# Designing a minibinder against a transglycosylase SLT domain-containing protein

This site on a transglycosylase SLT domain-containing protein mixes exposed aromatic rings with arginines and acidic side chains. A binder has to cover the nonpolar surface without stranding the charges beside it.

Target sequence: MDQLLTLPISPRDFVDKIVAPALALLPDAMDTPQARVMLTAIALQESALNARRQMPTGPARGLLQFEEGTRASRGGVWGVYLHEASRFWLDRLCRARGVPFAPREIWSALETDDVLAAGVARLLLFTDPRRLPAIHDTNGAWDLYARTWRPGKPHPTKWPDNHRRARQAAGVTDQP

Starting binder, 67 residues: MRILSKFELDSQDEIKALEQMIEELREDLKDPGLSPERRKYAEKGIKYFEKRIAKIREEMEEYRKKQ

The two are predicted to dock like this:
Amino acid sequence: MDQLLTLPISPRDFVDKIVAPALALLPDAMDTPQARVMLTAIALQESALNARRQMPTGPARGLLQFEEGTRASRGGVWGVYLHEASRFWLDRLCRARGVPFAPREIWSALETDDVLAAGVARLLLFTDPRRLPAIHDTNGAWDLYARTWRPGKPHPTKWPDNHRRARQAAGVTDQP
Amino acid sequence: MRILSKFELDSQDEIKALEQMIEELREDLKDPGLSPERRKYAEKGIKYFEKRIAKIREEMEEYRKKQ
């Protein structure tokens, strides 16, 4: 039974104690420096690592701020659930986390399971057919984030600093 | 033999990663306890990744023609 880290979570703790365990539950090929940077940058952008539900209100849950979505929209958790690239791995992740394999149940669990949240987020990124941006490609990373999370209020001015902080947390220097 | 560009090296690495994903799905398919529904989605995943690999190889071929 996993205990929740106290908010706010440092970016380094997020990488070491949440992202690394989540990626260990997915195929080895999904764990790359680029994936660790992307997940951390998105979490900083979406929640500042300081909220597990949409503040002050709304349907997003977990540090990566997933909505449930719908079968028709194929957004949010539903998108990961339906996509051929991710569905088998999402089922396996849910079994490893003890979560019923249904979009409503997965979405509900995101508020109390950070490892699940990071795993679902990695799978969402994997549904995009292009390879992950290079670790210093801040603009490419923004484009992928915008394409996959489709934020209603994107706040692009915060992204360069969040991406830089994510690189530092993952052990990547600013010198390529 | 010629020196491969960063694009070509990255594309080869992506193909290798997708091939590893396919191999892992095939190993999971060997489990006799795998439900029919999970087997169906594993098989669909393999076909999806095979299509991705074919697309990447097509892009690499087009890149080489422009060099």
């Amino acid at each position: 039974m996993d205990q929740l880290l106290t908010l706010p979570i440092s970016p380094r703790d997020f990488v070491d104690k949440i992202v690394a365990p989540a990626l260990a539950l997915l195929p080895d090929a999904m764990d790359t420096p680029q994936a660790r940077v992307m997940l951390t940058a998105i979490a900083l952008q979406e929640s500042a690592l300081n909220a597990r539900r949409q503040m002050p209100t709304g349907p997003a849950r977990g540090l990566l701020q997933f909505e449930e979505g719908t079968r028709a929209s194929r957004g949010g958790v539903w998108g990961v659930y339906l996509h051929e690239a991710s569905r088998f791995w999402l089922d396996r992740l849910c079994r490893a986390r003890g979560v019923p394999f249904a979009p409503r149940e997965i979405w509900s669990a995101l508020e109390t399971d950070d490892v699940l949240a990071a795993g679902v987020a990695r799978l969402l990124l994997f549904t995009d057919p292009r390879r992950l941006p290079a670790i210093h490609d801040t603009n490419g990373a923004w484009d992928l984030y915008a394409r996959t999370w489709r934020p209603g209020k994107p706040h692009p001015t915060k992204w360069p600093d969040n991406h830089r902080r994510a690189r530092q947390a993952a052990g990547v220097t600013d010198q390529p | 033999m010629r020196i491969l560009s960063k694009f070509e090296l990255d594309s080869q690495d992506e193909i290798k990663a997708l091939e590893q994903m396919i191999e892992e799905l095939r190993e999971d398919l060997k489990d006799p306890g795998l439900s029919p529904e999970r087997r169906k989605y594993a098989e669909k995943g393999i076909k999806y990744f095979e299509k991705r690999i074919a697309k990447i190889r097509e892009e690499m071929e087009e890149y080489r023609k422009k060099q």

The structures and outcomes here are model predictions, and experiments might show different effects.

Two binder helices formed the starting interface. Helix 1 ran from the target's R131 past F126 to W89 and F88, while helix 2 met the target from H83 to R95 and also reached F126 and P129. Each step mutated the best design so far and was compared with it.

## The aromatic patch and its charged border

The first step put Y41→W into binder helix 2, and binding was predicted to improve. The tyrosine had rested against the target's R87, and the tryptophan reached E84 as well. Its broader ring probably covered more of these long side chains. The mutation was carried forward.

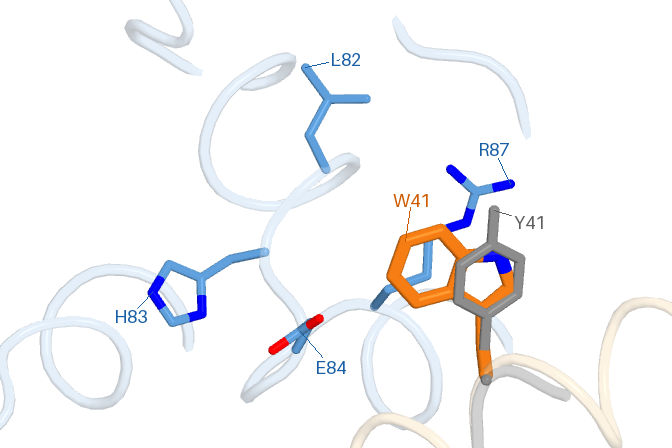
Y41→W beside target E84 and R87, with the old side chain gray, the new one orange and target residues blue. Only one of the repeated predictions is pictured each time, with dashes for its possible hydrogen bonds; a bond that most other predictions lack is treated as absent in the text.

With M21→W/W41→Y, the binder was predicted to bind worse. In helix 1, W21 met the same target residues as the methionine: P27, A29, M30, W89 and F126. The restored Y41 hydrogen-bonded to target R87, while binder E24 lost its contact with target W89 and its salt bridge to R92. Undoing the earlier gain may explain the decline, so W21 could not be judged separately. W41 stayed.

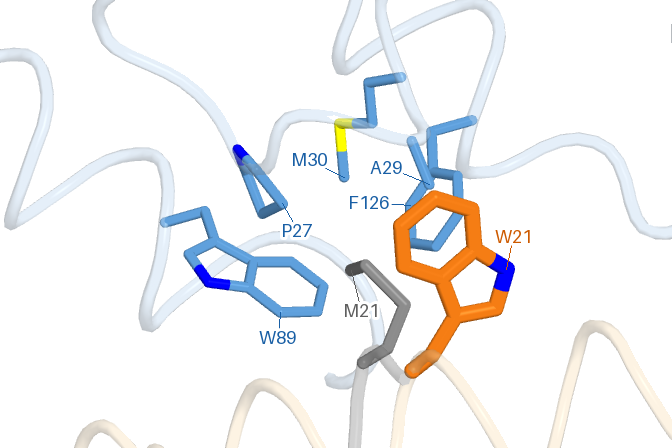
M21→W among target P27, A29, M30, W89 and F126.

After E24→Y/L25→F in helix 1, the complex was predicted to form far less readily. E24 had lain against target P27 and W89 and paired with R92, and L25 had covered target F88 and W89. The new side chains could not be placed reliably, so crowding by two adjacent rings is only a guess. The pair was dropped.

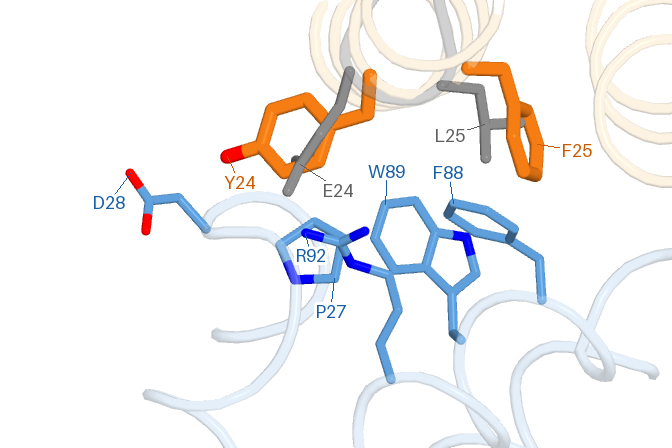
E24→Y/L25→F near target P27, F88, W89 and R92.

The K51→R variant was predicted to associate about as readily as the best design so far. The lysine in helix 2 had made no lasting contact, whereas the arginine formed a salt bridge with target E84. An exposed ion pair may barely repay the cost of displacing water, and K51 was retained.

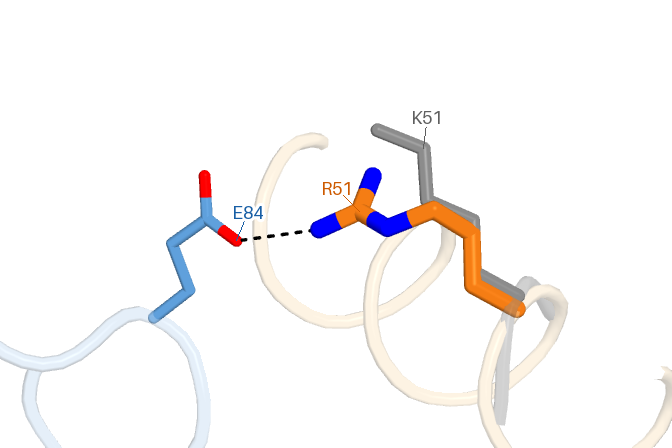
K51→R beside target E84.

When E24→W was introduced alone, predicted binding weakened sharply. The tryptophan kept target P27 and reached the target's D28 and A29, but gave up W89 and the salt bridge to R92. Binder E37 also lost its bridge to target R87. Together with the earlier tyrosine variant, this suggested that position 24 accommodates large rings poorly. E24 stayed.

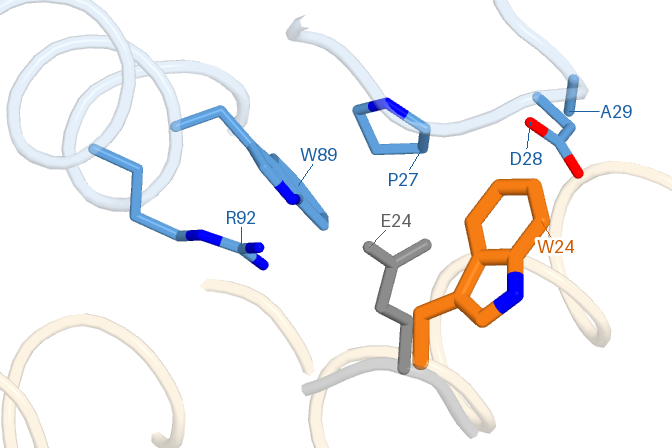
E24→W among target P27, D28, A29, W89 and R92.

With L18→A in helix 1, the binder was expected to bind far worse. Neither side chain made steady contact with the target, although binder W41 shifted from target E84 toward D91 and F101. The contacts did not explain so large a loss. The leucine, which was kept, may support the binder's own core and hold its helices in register.

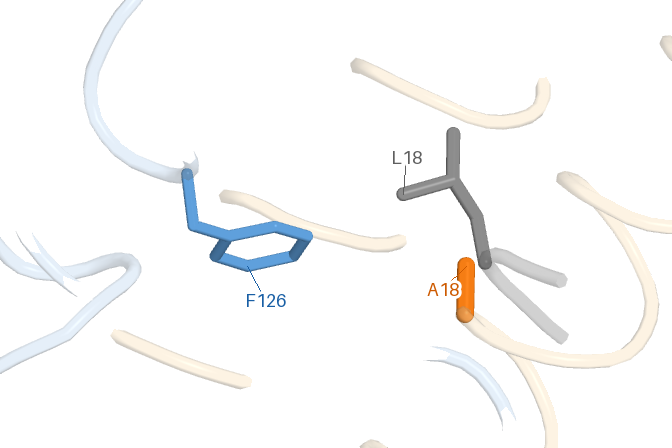
L18→A with target F126 nearby.

## Along helix 1, from target R131 to F88

After D10→E, the complex was predicted to form about as readily as before. The aspartate had lain against target R131 in a salt bridge, while the longer glutamate only grazed it. That pairing apparently contributed little, and D10 remained.

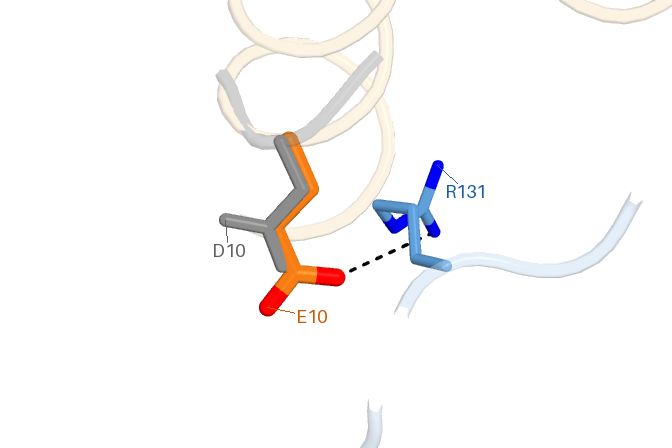
D10→E beside target R131.

The M21→L/L34→Y variant was predicted to associate about as readily as the best design so far. L21 kept target P27, W89 and F126 but lost A29 and M30. In the binder's loop, Y34 settled against target F88, which the leucine had only brushed. The changes may have offset each other or both been minor, and neither was adopted.

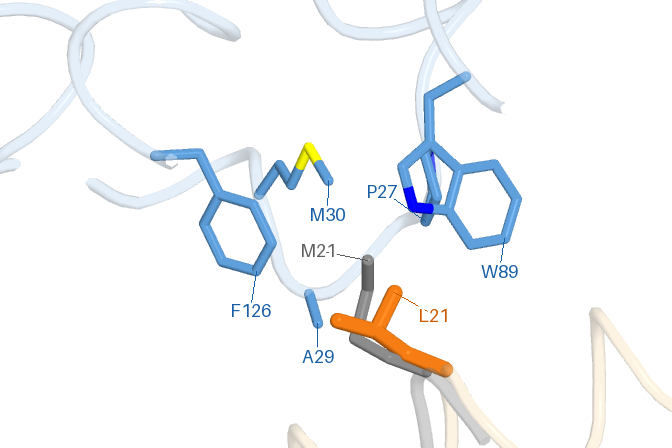
M21→L among target P27, A29, M30, W89 and F126.

Introducing A17→F/D28→A improved predicted binding. A17 had scarcely reached target A29, whereas the phenylalanine lay against A29, M30 and F126, plausibly filling a nonpolar gap. Binder A28 stayed against target F88 but lacked the aspartate's salt bridge to R92.

Binder W41 moved off target E84 to cover F88, D91 and F101 along with R87. The bridges from binder E24 to target R92 and binder E37 to target R87 also disappeared, so neither seemed essential. The mutations were not tested separately, and both were carried forward.

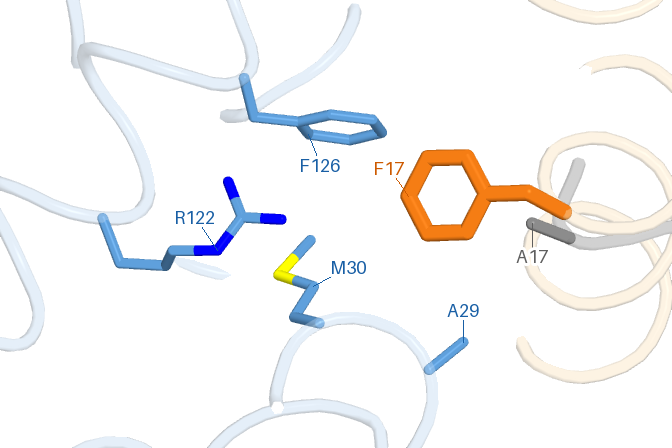
A17→F near target A29, M30, R122 and F126.

With F17→Y/R38→D, the binder was predicted to bind far worse. Y17 left target A29 and M30, kept F126, touched R131 and hydrogen-bonded to R122. In helix 2, R38 had paired with target D91 despite the nearby positive R95. D38 instead bridged to target R92 and R95 but sat near the negative D91. Binder M21 also lost target W89. Either the lost nonpolar contact or the charge reversal could have been responsible, and the pair was discarded.

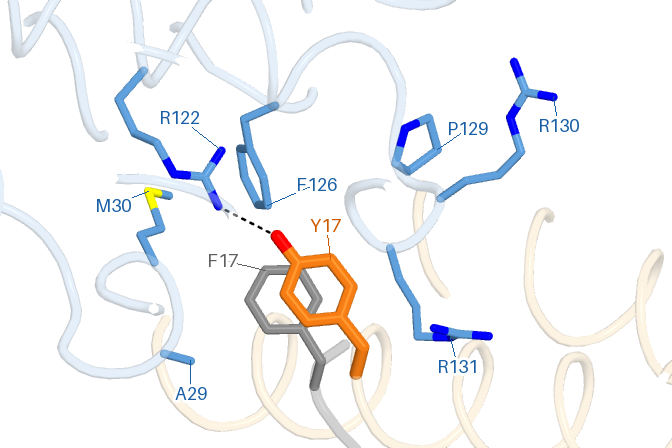
F17→Y near target A29, M30, R122, F126 and R131.

## The flanks around target E84 and P129

After K44→R in helix 2, the complex was predicted to form about as readily. The lysine had rested on target E84, which the arginine hardly touched. Binder D10 also lost a backbone hydrogen bond to target R131. Neither contact appeared to matter much, and K44 stayed.

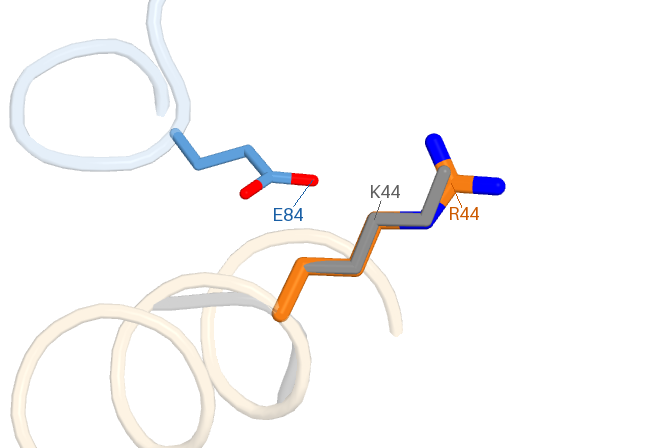
K44→R beside target E84.

The D10→E/E14→D variant was expected to associate about as readily as the best design so far. Both helix 1 positions stayed against target R131, and E10 kept the backbone hydrogen bond, but the salt bridge passed from position 10 to 14. The arginine seemed to accept either acidic partner. The swap was not kept.

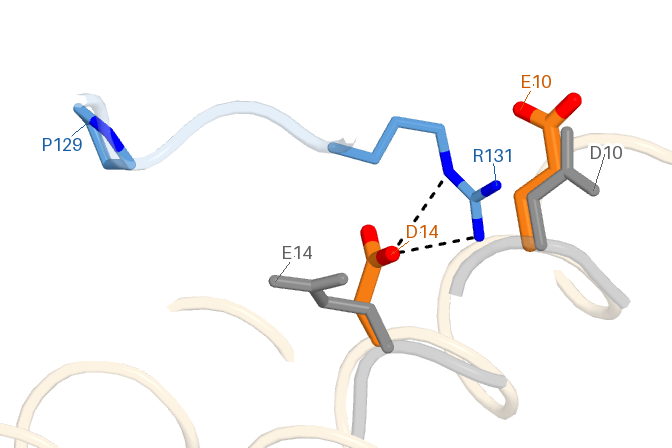
D10→E/E14→D near target P129 and R131.

When W41→F/Y48→S was introduced into helix 2, predicted binding weakened. F41 retained the tryptophan's target partners, R87, F88, D91 and F101. Y48 had spread across target H83, E84 and A85, but the serine only grazed the latter two. Lost coverage at 48 was a plausible cause, though the smaller ring at 41 may have contributed. Both original residues stayed.

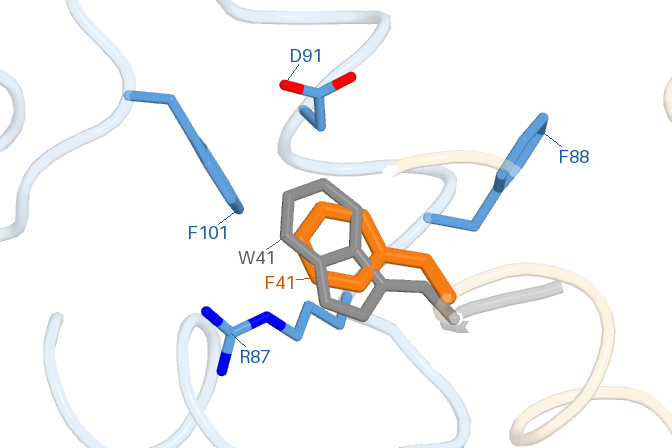
W41→F among target R87, F88, D91 and F101.

With D10→E made alone again, now alongside F17 and A28, the binder was predicted to bind about equally well. The glutamate touched target R131 without the aspartate's salt bridge or backbone hydrogen bond. This again suggested a tolerant position, and D10 was retained.

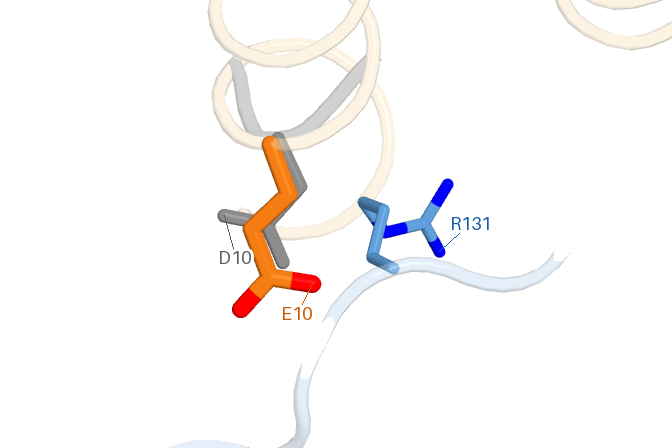
D10→E next to target R131.

After L25→M/R52→Y, the complex was predicted to form far less readily. M25 still met target F88 and W89. Like the arginine in helix 2, Y52 lay against target P129 and hydrogen-bonded to its backbone. Binder M21 lost target W89, and binder D10 lost its backbone bond to R131, but these changes did not clearly explain the size of the drop. Neither mutation could be singled out, and both were dropped.

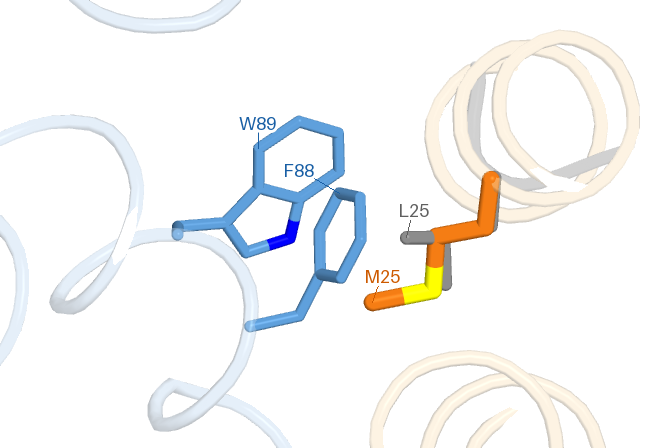
L25→M against target F88 and W89.

The E14→Y/G45→A variant was predicted to associate about as readily as the best design so far. E14 had touched only target R131, while the tyrosine added R130 and P129, hydrogen-bonding to the proline's backbone. In helix 2, A45 grazed target E84 much as the glycine had. Binder D10 lost its backbone bond to R131. The wider contact brought no evident net gain, and the pair was not adopted.

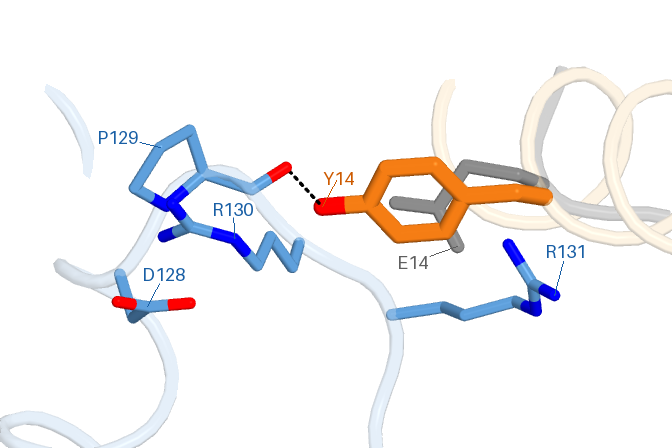
E14→Y near target P129, R130 and R131.

## The whole interface

The best design overall carried A17→F/D28→A/Y41→W. It was predicted to bind far better than the starting binder, with a confidently modelled interface.

Final binder: MRILSKFELDSQDEIKFLEQMIEELREALKDPGLSPERRKWAEKGIKYFEKRIAKIREEMEEYRKKQ

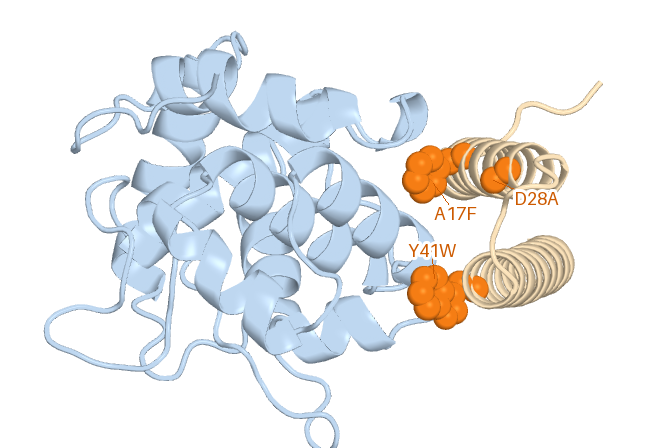
The final complex, with the target pale blue, the binder pale orange and side chains that differ from the start as orange spheres.

The predictions favored broad nonpolar coverage of this target. Tryptophan at binder position 41, spanning target R87, F88, D91 and F101, was the only gain traced to a single mutation. Phenylalanine at 17, against target A29, M30 and F126, was favored together with alanine at 28. Binder M21, L25, A42 and F49 covered the surface around target F88, W89 and F126, and L18 was needed despite lying outside the contacts.

At the edges, the predictions supported keeping binder Y48 over target H83 to A85, R38 by target D91 and R52 by target P129, although each was changed only as part of a pair. They argued against large rings at binder position 24, trimming L18 to alanine, and the combinations F17→Y/R38→D and L25→M/R52→Y. Adding or rearranging salt bridges to target E84 and R131 made little predicted difference, so the models favored close nonpolar fit over further charge pairing.